# Designing a minibinder for a DUF5594 protein

The target is a DUF5594 domain-containing protein from Burkholderiaceae.

Target sequence: MNANDWQKFEDEFAIRIAERIGGLYHAQQVTVDVVRHESGHPSRVRIGAKSREGDTGFPYLLNVHLTWRERAIKELLANPDNFDAYLESLPGKMQRWMQERPIDFGSRTQREPLERLYLDHFDV

Starting minibinder: MREFLLAIFRQMTYYEVDKLFLALNKLREENEDAGNEKTAEFIDKIIDTTIEVMEEKQFGLHQ

The predicted pose of the binder on its target:
Amino acid sequence: MNANDWQKFEDEFAIRIAERIGGLYHAQQVTVDVVRHESGHPSRVRIGAKSREGDTGFPYLLNVHLTWRERAIKELLANPDNFDAYLESLPGKMQRWMQERPIDFGSRTQREPLERLYLDHFDV
Amino acid sequence: MREFLLAIFRQMTYYEVDKLFLALNKLREENEDAGNEKTAEFIDKIIDTTIEVMEEKQFGLHQ
């Protein structure tokens, strides 16, 4: 993908994913933002947390990177018709992902220093 | 080659495989930018295997 394709994904799609997820977890004081493409590092949506006074951060504070395959992003850019349905599916996907991983949004902690969730498709 | 790589990557931690993915993805992008499409396609197959292993470690084995 070229720089224009990455920027289009980031500005038109990834930002909407970040906003949707950010709305789900606002009360937990997590941040959800878009991390732009850099050499070898694909565009992704990051879910993070800042340390609070009295927060142990055990073993690590949230650092979750939702990362889609480049082929999936190309497919989305070529045919975005299902994207609104994908956005509507995110609350259910987030709940399932968090149940299957050592990630705790209540305590804002995780067991690995980075959790990169690899996602093959923008599907429901 | 895929089965050999799977056996190796399964012995690595999730974090180690993720670092390998990032290094390979950088190399793939560099080869694409240089016009080396066959080399980039080969690297992409290795990347697919790293992602398969990372998914196994994250979700457990699907049956």
């Amino acid at each position: 993908m070229n720089a224009n394709d990455w920027q289009k994904f980031e500005d038109e799609f990834a930002i909407r994913i970040a906003e949707r997820i950010g709305g789900l977890y606002h009360a937990q004081q997590v941040t959800v933002d878009v991390v732009r493409h850099e050499s070898g590092h694909p565009s992704r949506v990051r879910i993070g947390a800042k340390s609070r006074e009295g927060d142990t951060g055990f073993p690590y504070l949230l650092n979750v990177h939702l990362t889609w395959r480049e082929r999936a992003i190309k497919e989305l850019l070529a045919n975005p018709d299902n994207f609104d349905a994908y956005l509507e599916s995110l609350p259910g996907k987030m709940q399932r992902w968090m149940q299957e991983r050592p990630i705790d949004f209540g305590s804002r902690t995780q067991r690995e220093p980075l959790e990169r969730l690899y996602l093959d498709h923008f599907d429901v | 080659m895929r089965e050999f790589l799977l056996a190796i990557f399964r012995q690595m931690t999730y974090y180690e495989v993720d670092k390998l993915f990032l290094a390979l993805n950088k190399l793939r992008e560099e080869n694409e930018d240089a016009g080396n499409e066959k080399t980039a396609e080969f690297i992409d197959k290795i990347i697919d295997t790293t992602i398969e292993v990372m998914e196994e470690k994250q979700f457990g084995l699907h049956q």

Every structure and outcome here is a computer prediction, and none has been tested in the laboratory.

## The H37–G40 loop and the R69–R71 patch

Each candidate edits the template, meaning the best binder so far. On binder helix 2, E29 hydrogen-bonds to target H37 and the G40 backbone, close to the like-charged E70. On helix 3, I51 packs against target R69 and Y118, and E55 lies near target D120. Is E29Q/I51V/E55D expected to enhance or reduce affinity?

It is expected to reduce it, and no reliable pose emerges. Glutamine may serve the loop less well than a carboxylate, or valine may pack too loosely.

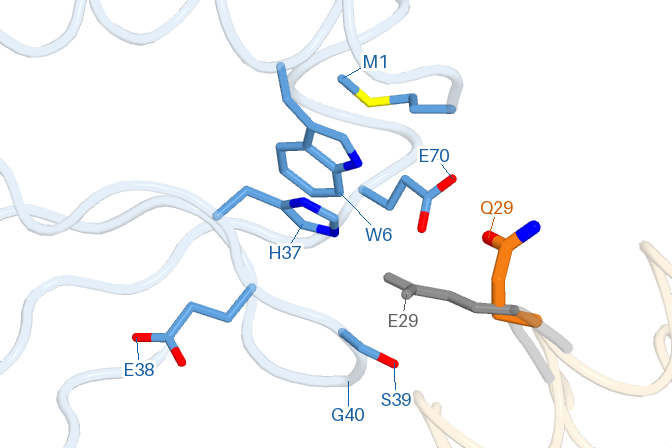
E29Q near target H37, G40 and E70, with the old side chain gray, the new one orange and target residues blue. In every panel, a dashed line is a polar contact in that particular model; the discussion ignores those that don't recur across predictions.

Binder E32 sits near target E70, while binder D48 forms salt bridges with target R69 and R71. What is the binding verdict on E32A/D48Y?

No real change is predicted. A32 makes no lasting contact, and Y48 packs against target R69 and D120, hydrogen-bonding to the latter. These contacts and the removal of a like charge may offset the lost salt bridges.

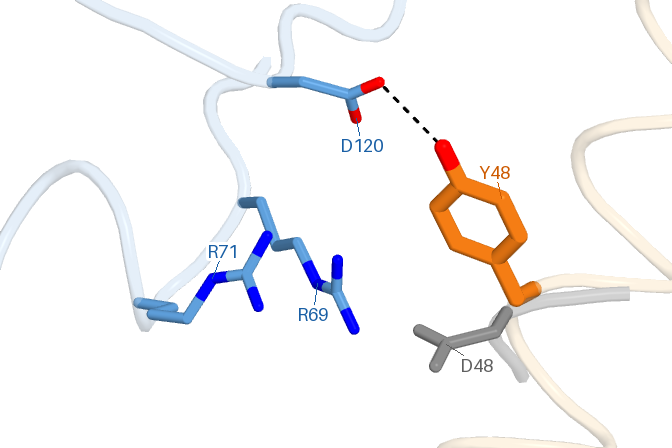
D48Y beside target R69, R71 and D120.

Y14, on binder helix 2, hydrogen-bonds to the backbone of target R116, and E29 holds the target's H37–G40 loop. Is Y14R/E29L likely to strengthen binding?

No, it probably weakens it greatly, and the model cannot place the binder with confidence. Leucine cannot make E29's hydrogen bonds, and arginine brings positive charge toward target R116. Either could matter.

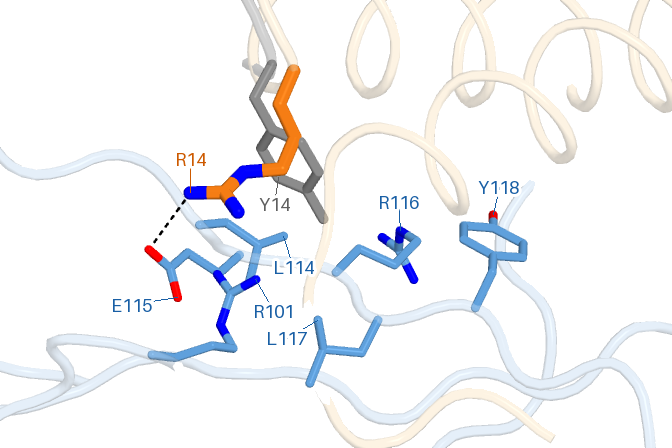
Y14R beside target R101 and L114–Y118.

Binder N25 and E29 both hydrogen-bond to the target's G40 backbone, and R28 between them pairs with target E70. Does N25S/R28N/E29Y make the binder stick better?

No, predicted binding is far worse, with no dependable pose. Replacing this whole polar cluster plausibly loosens the grip on the loop.

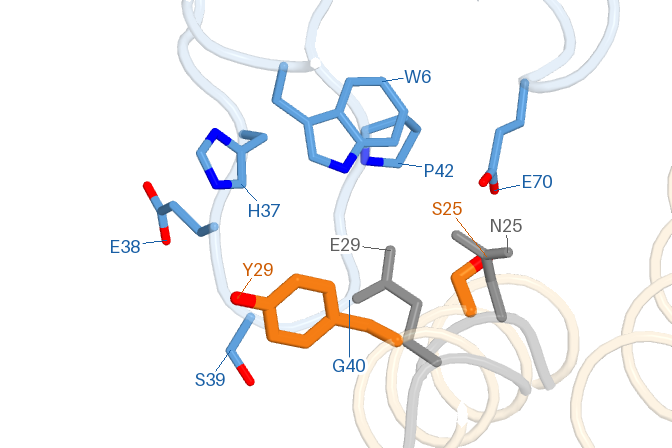
E29Y and N25S near target H37, G40, P42 and E70.

Binder L22 rests on target H41, and I51 on target R69 and Y118. Does the L22A/I51Y variant gain or lose affinity?

It is predicted to lose affinity. A22 only grazes G40 and H41, while Y51 keeps isoleucine's partners and binder F21 picks up target P42. Lost packing at H41 is a plausible cause, though the bulkier Y51 may contribute.

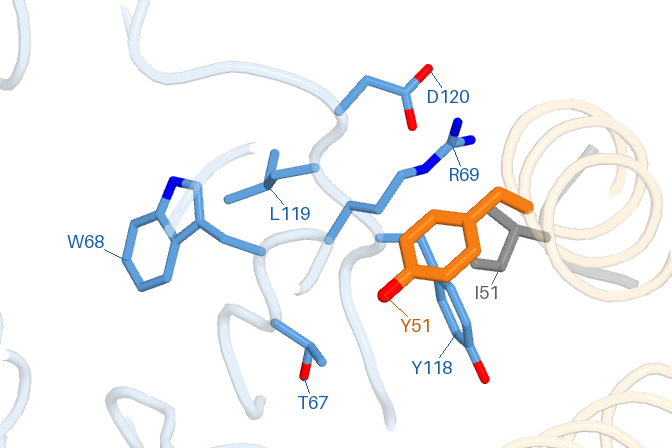
I51Y near target R69, Y118 and D120.

Along binder helix 2, Y14 bonds to the target's R116 backbone, L22 packs on H41, and E29 bonds to H37 and G40. Is Y14W/L22Y/E29T expected to raise or lower affinity?

It is expected to lower it, leaving the pose uncertain. Tryptophan lacks tyrosine's hydroxyl, Y22 may crowd H41, and threonine may fall short of the loop.

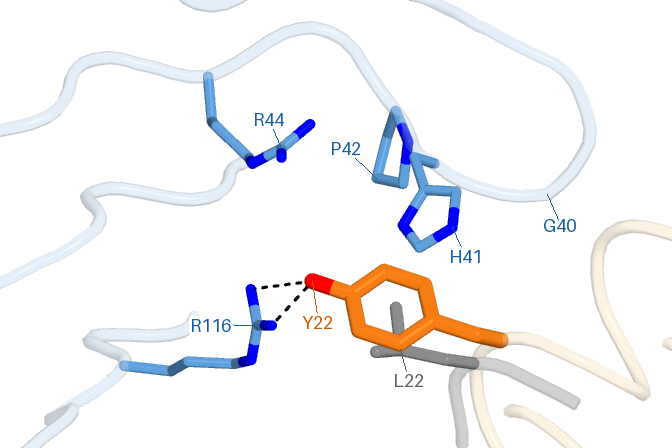
L22Y near target G40, H41, P42 and R116.

Binder R28 forms a salt bridge with target E70, next to E29's bonds to the loop. What is the verdict on R28L/E29P?

It is strongly unfavorable, with much weaker predicted binding and no settled pose. Both polar side chains disappear, and proline may also distort the helix.

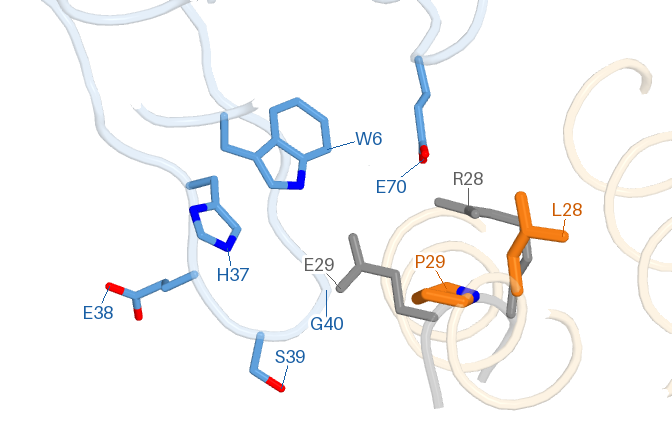
E29P and R28L near target H37, G40 and E70.

## The E115–Y118 strand and its flanks

Binder F21 packs on target Y118. Q58, on helix 3, bonds to the target's R116 backbone and touches L117, while E29 holds the loop. Is F21M/E29Y/Q58L likely to strengthen binding?

No, it probably weakens it sharply, and no trustworthy pose results. Disturbing hydrogen bonds at the loop and strand together could explain this.

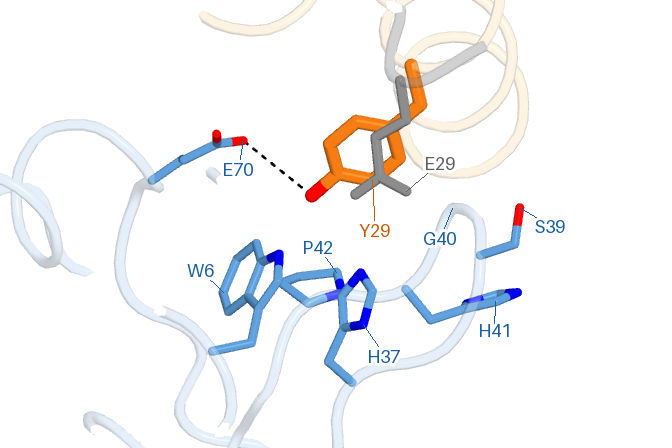
E29Y near target H37, G40, H41 and E70.

Binder N25 and Q58 hydrogen-bond to the target backbone, at G40 and R116 respectively. Does N25M/Q58Y improve the binder's hold?

No, modelled binding is worse and the placement is uncertain. Methionine cannot reproduce asparagine's amide bond to the loop, but the tyrosine's share in the result is unknown.

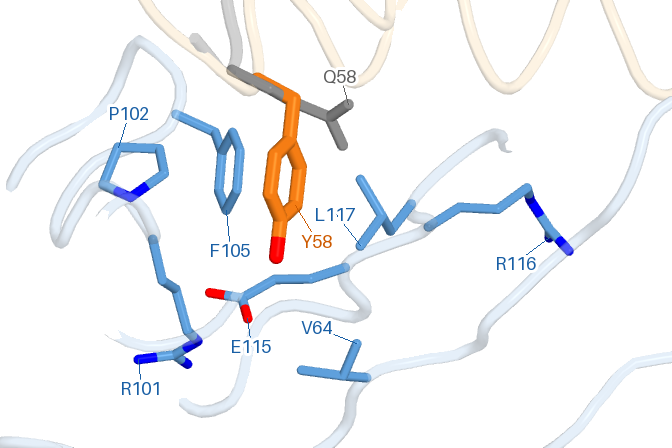
Q58Y among target R101, P102, F105 and E115–L117.

D44, on binder helix 3, pairs with target R71, and E29 reaches target H37 and G40. Does E29D/D44G gain or lose affinity?

A large loss is predicted, without a reliable pose. Aspartate keeps the charge at 29 but may lack the reach. Glycine also removes a salt bridge and may destabilize the helix.

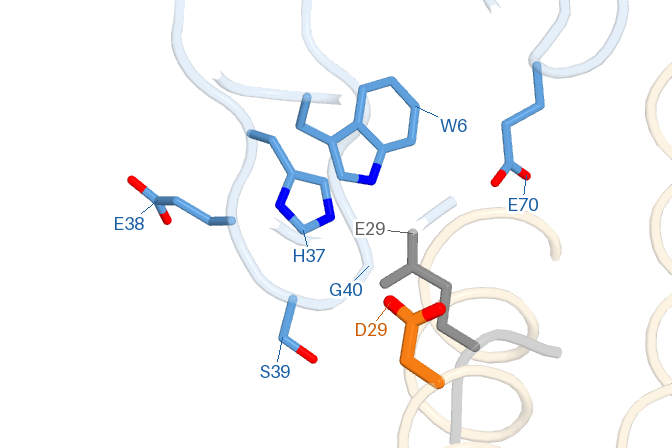
E29D near target H37, G40 and E70.

Binder D44 pairs with target R71, whereas binder E55 faces a like charge in target D120. Is D44E/E55K expected to enhance or reduce affinity?

It is expected to enhance it, and this candidate becomes the template. E44 keeps the R71 salt bridge, K55 pairs with D120 and packs on Y118, and binder K26 gains contact with target S39. Turning repulsion into attraction is the likeliest explanation, although neither edit is tested alone.

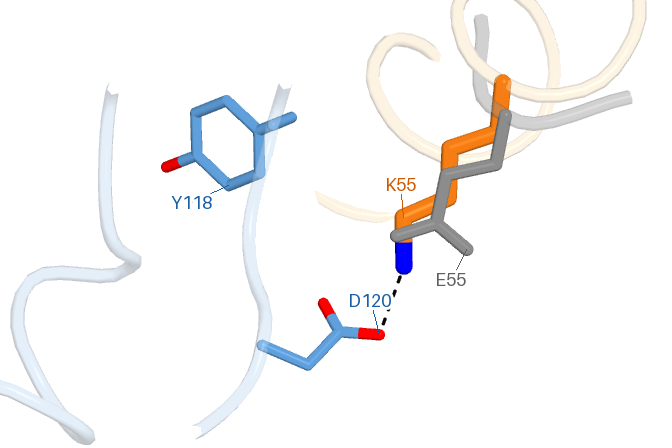
E55K beside target Y118 and D120.

## The E70 and R101 sides of the interface

Binder R28 and E44 pair with target E70 and R71 respectively, and binder T49 has no regular partner. What is the verdict on R28M/E44D/T49I?

Predicted binding hardly moves, so the template stays. M28 only brushes E70, D44 bridges to both R69 and R71, and I49 remains uninvolved. Binder K26 loses target S39, and Q58 loses R101. The R28 salt bridge seems dispensable here, perhaps because D44 compensates.

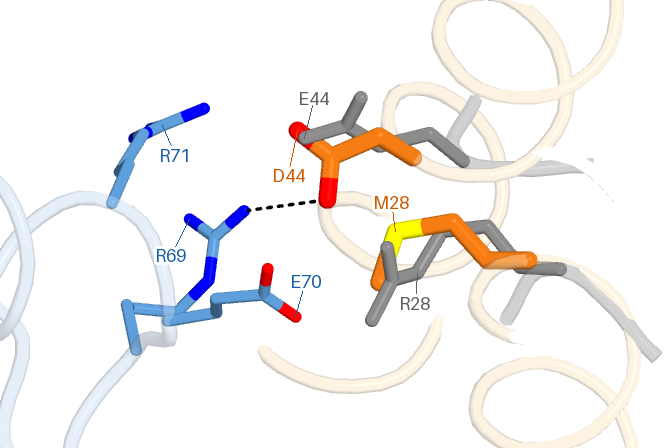
E44D and R28M beside target R69, E70 and R71.

Binder Y15 now only skims target T109, P113 and L114. F21 packs on target Y118, and R28 pairs with E70. Is Y15L/F21Q/R28N likely to strengthen binding?

No, it probably weakens it. L15 and N28 have no lasting partners, and Q21 hydrogen-bonds to Y118. Binder E29 moves away from target E70 and gains S39, but the E44–R71 bridge and Q58's packing on R101 disappear. These scattered losses may add up.

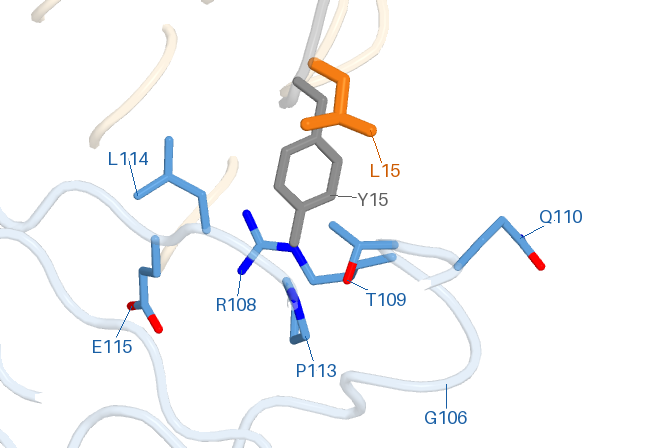
Y15L near target T109, P113 and L114.

Binder N25 and E29 hold the target loop at G40, with E29 also bonding to H37. K55 engages target Y118 and D120. Does N25E/E29P/K55R make the binder stick better?

No, predicted binding is far worse, with no convincing pose. Arginine preserves the charge at 55, so suspicion falls on the edits facing the loop, particularly the helix-breaking proline.

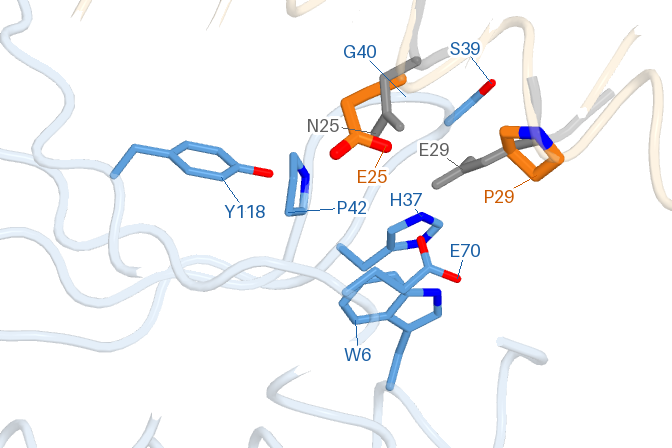
E29P and N25E near target H37, G40 and E70, with the variant laid onto the template's pose.

Binder E30 has no steady partner, while Q58 packs on target R101 and L117 and bonds to the R116 backbone. Does E30K/Q58Y gain or lose affinity?

It is predicted to lose affinity. K30 makes no lasting contact either. Y58 bonds to the target's W97 backbone instead of R116 and packs on R101, P102 and L117. These contacts do not clearly explain the decline.

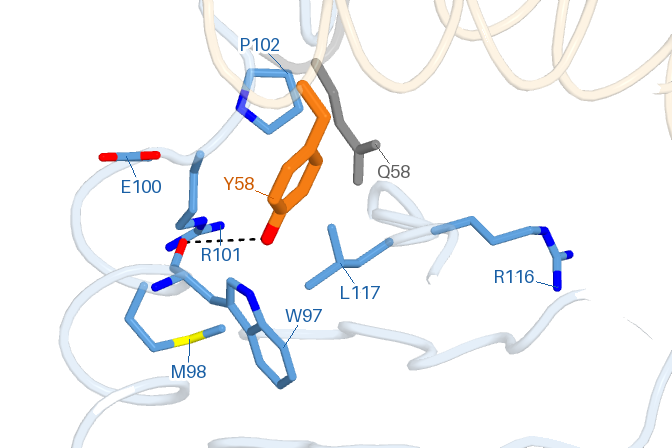
Q58Y among target W97, R101, P102, R116 and L117.

## R116, Y118 and the surface around F105

Binder Y14 bonds to the backbone of target R116, and binder D18 pairs with its charged side chain. Is Y14L/D18S expected to raise or lower affinity?

It is expected to lower it greatly, and the pose is unresolved. Leucine has no hydroxyl and serine no charge, so together they probably release R116.

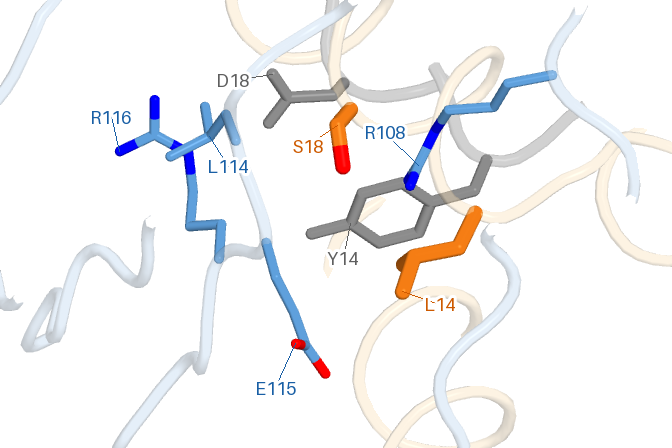
Y14L and D18S near target R108, L114, E115 and R116.

The binder's M1 has no regular target contact. Its Q58 touches target R101, L117 and the R116 backbone, and F59 packs on L117. What is the verdict on M1S/Q58Y/F59Y?

It is favorable, with stronger predicted binding, and this becomes the template. Y58 hydrogen-bonds to target W97 and E115 and packs against P102, F105, E115 and L117. Binder Y14 also gains F105. Y59 only grazes L117, and S1 stays uninvolved. Tyrosine's ring and hydroxyl seem to suit this mixed surface, but both earlier Q58Y candidates fared worse, so any benefit appears to depend on the accompanying residues.

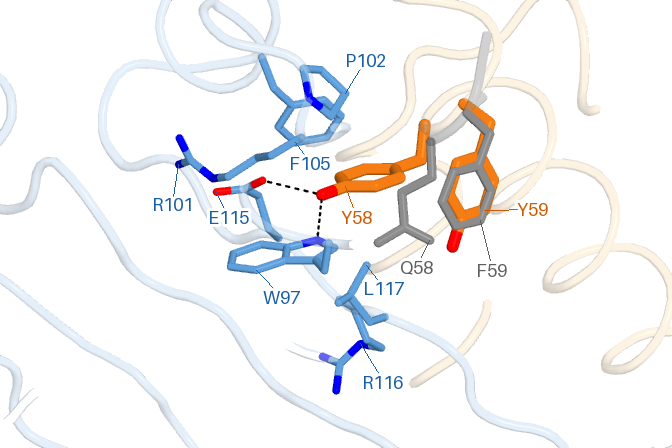
Q58Y and F59Y among target W97, P102, F105, E115 and L117.

Binder V17 makes no steady contact with the target, and F21 packs on target Y118. Is V17L/F21A likely to strengthen binding?

Yes, that is likely, and the candidate becomes the template. L17 still has no partner, and A21 scarcely reaches Y118. Elsewhere, binder L22 gains packing on target R116, K26 packs on G40, and E32 forms a salt bridge with K74. Removing the ring may let helix 2 settle differently, though L17 could also be responsible.

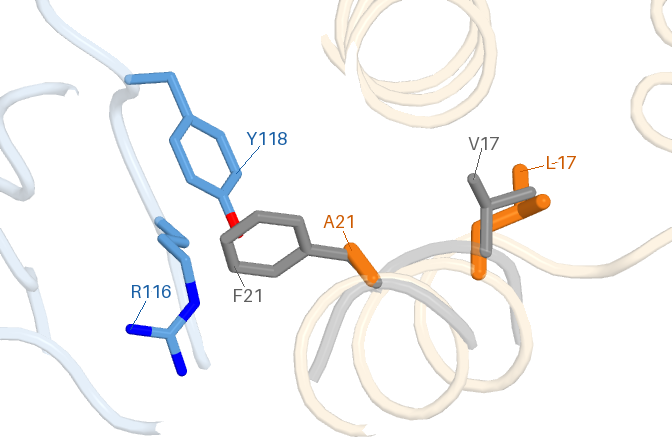
F21A and V17L near target R116 and Y118.

Binder Y15 now just brushes target E112, and binder E32 pairs with target K74 while lying near E70. Does Y15L/E32W make the binder stick better?

No, predicted binding is far worse, and the binder adopts a different pose. Neither L15 nor W32 has a lasting contact. The lost K74 bridge or tryptophan's bulk may matter, but Y15L also appears in an earlier weaker candidate.

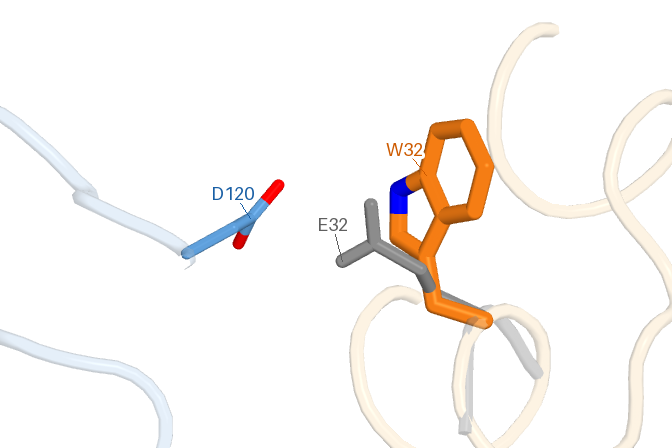
E32W and target D120, with the template laid onto the candidate's pose.

## What the target wants

The best design carries M1S/V17L/F21A/D44E/E55K/Q58Y/F59Y. Its modelled interface is confident, and its predicted binding is far better than at the start.

Final sequence: SREFLLAIFRQMTYYELDKLALALNKLREENEDAGNEKTAEFIEKIIDTTIEVMKEKYYGLHQ

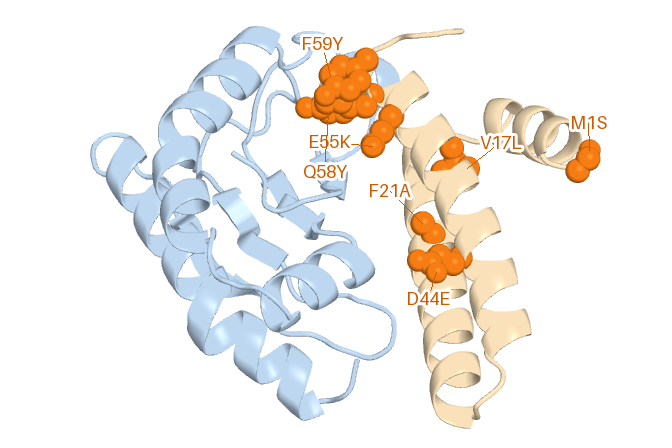
The whole final complex, with the target pale blue, the binder pale orange and side chains that differ from the start as orange spheres.

On binder helix 2, the predictions favor N25 and E29 for hydrogen bonding to the target's H37–G40 loop, Y14 and D18 for holding target R116, and L22 for packing on H41 and R116. Every candidate altering 14, 18, 25 or 29 loses a reliable pose, although none changes one position alone. Binder R28 and E32 complement target E70 and K74, and a small residue at 21 works alongside L17.

On helix 3, they favor acids at 44 and 48 facing target R69 and R71, though Y48 is tolerated alongside A32. Hydrophobic I51 and M54 cover target Y118. Lysine looks preferable to an acid at 55, near target D120, even though that salt bridge is not a steady feature of the final model. In the company of S1 and Y59, tyrosine at 58 fits among target W97, P102, F105, E115 and L117, and backbone hydrogen bonds link binder 57 and 58 to target R108.

The predictions argue against replacing E29 even conservatively, putting proline or glycine into these helices, removing the polar groups that hold R116, and combining L15 with W32.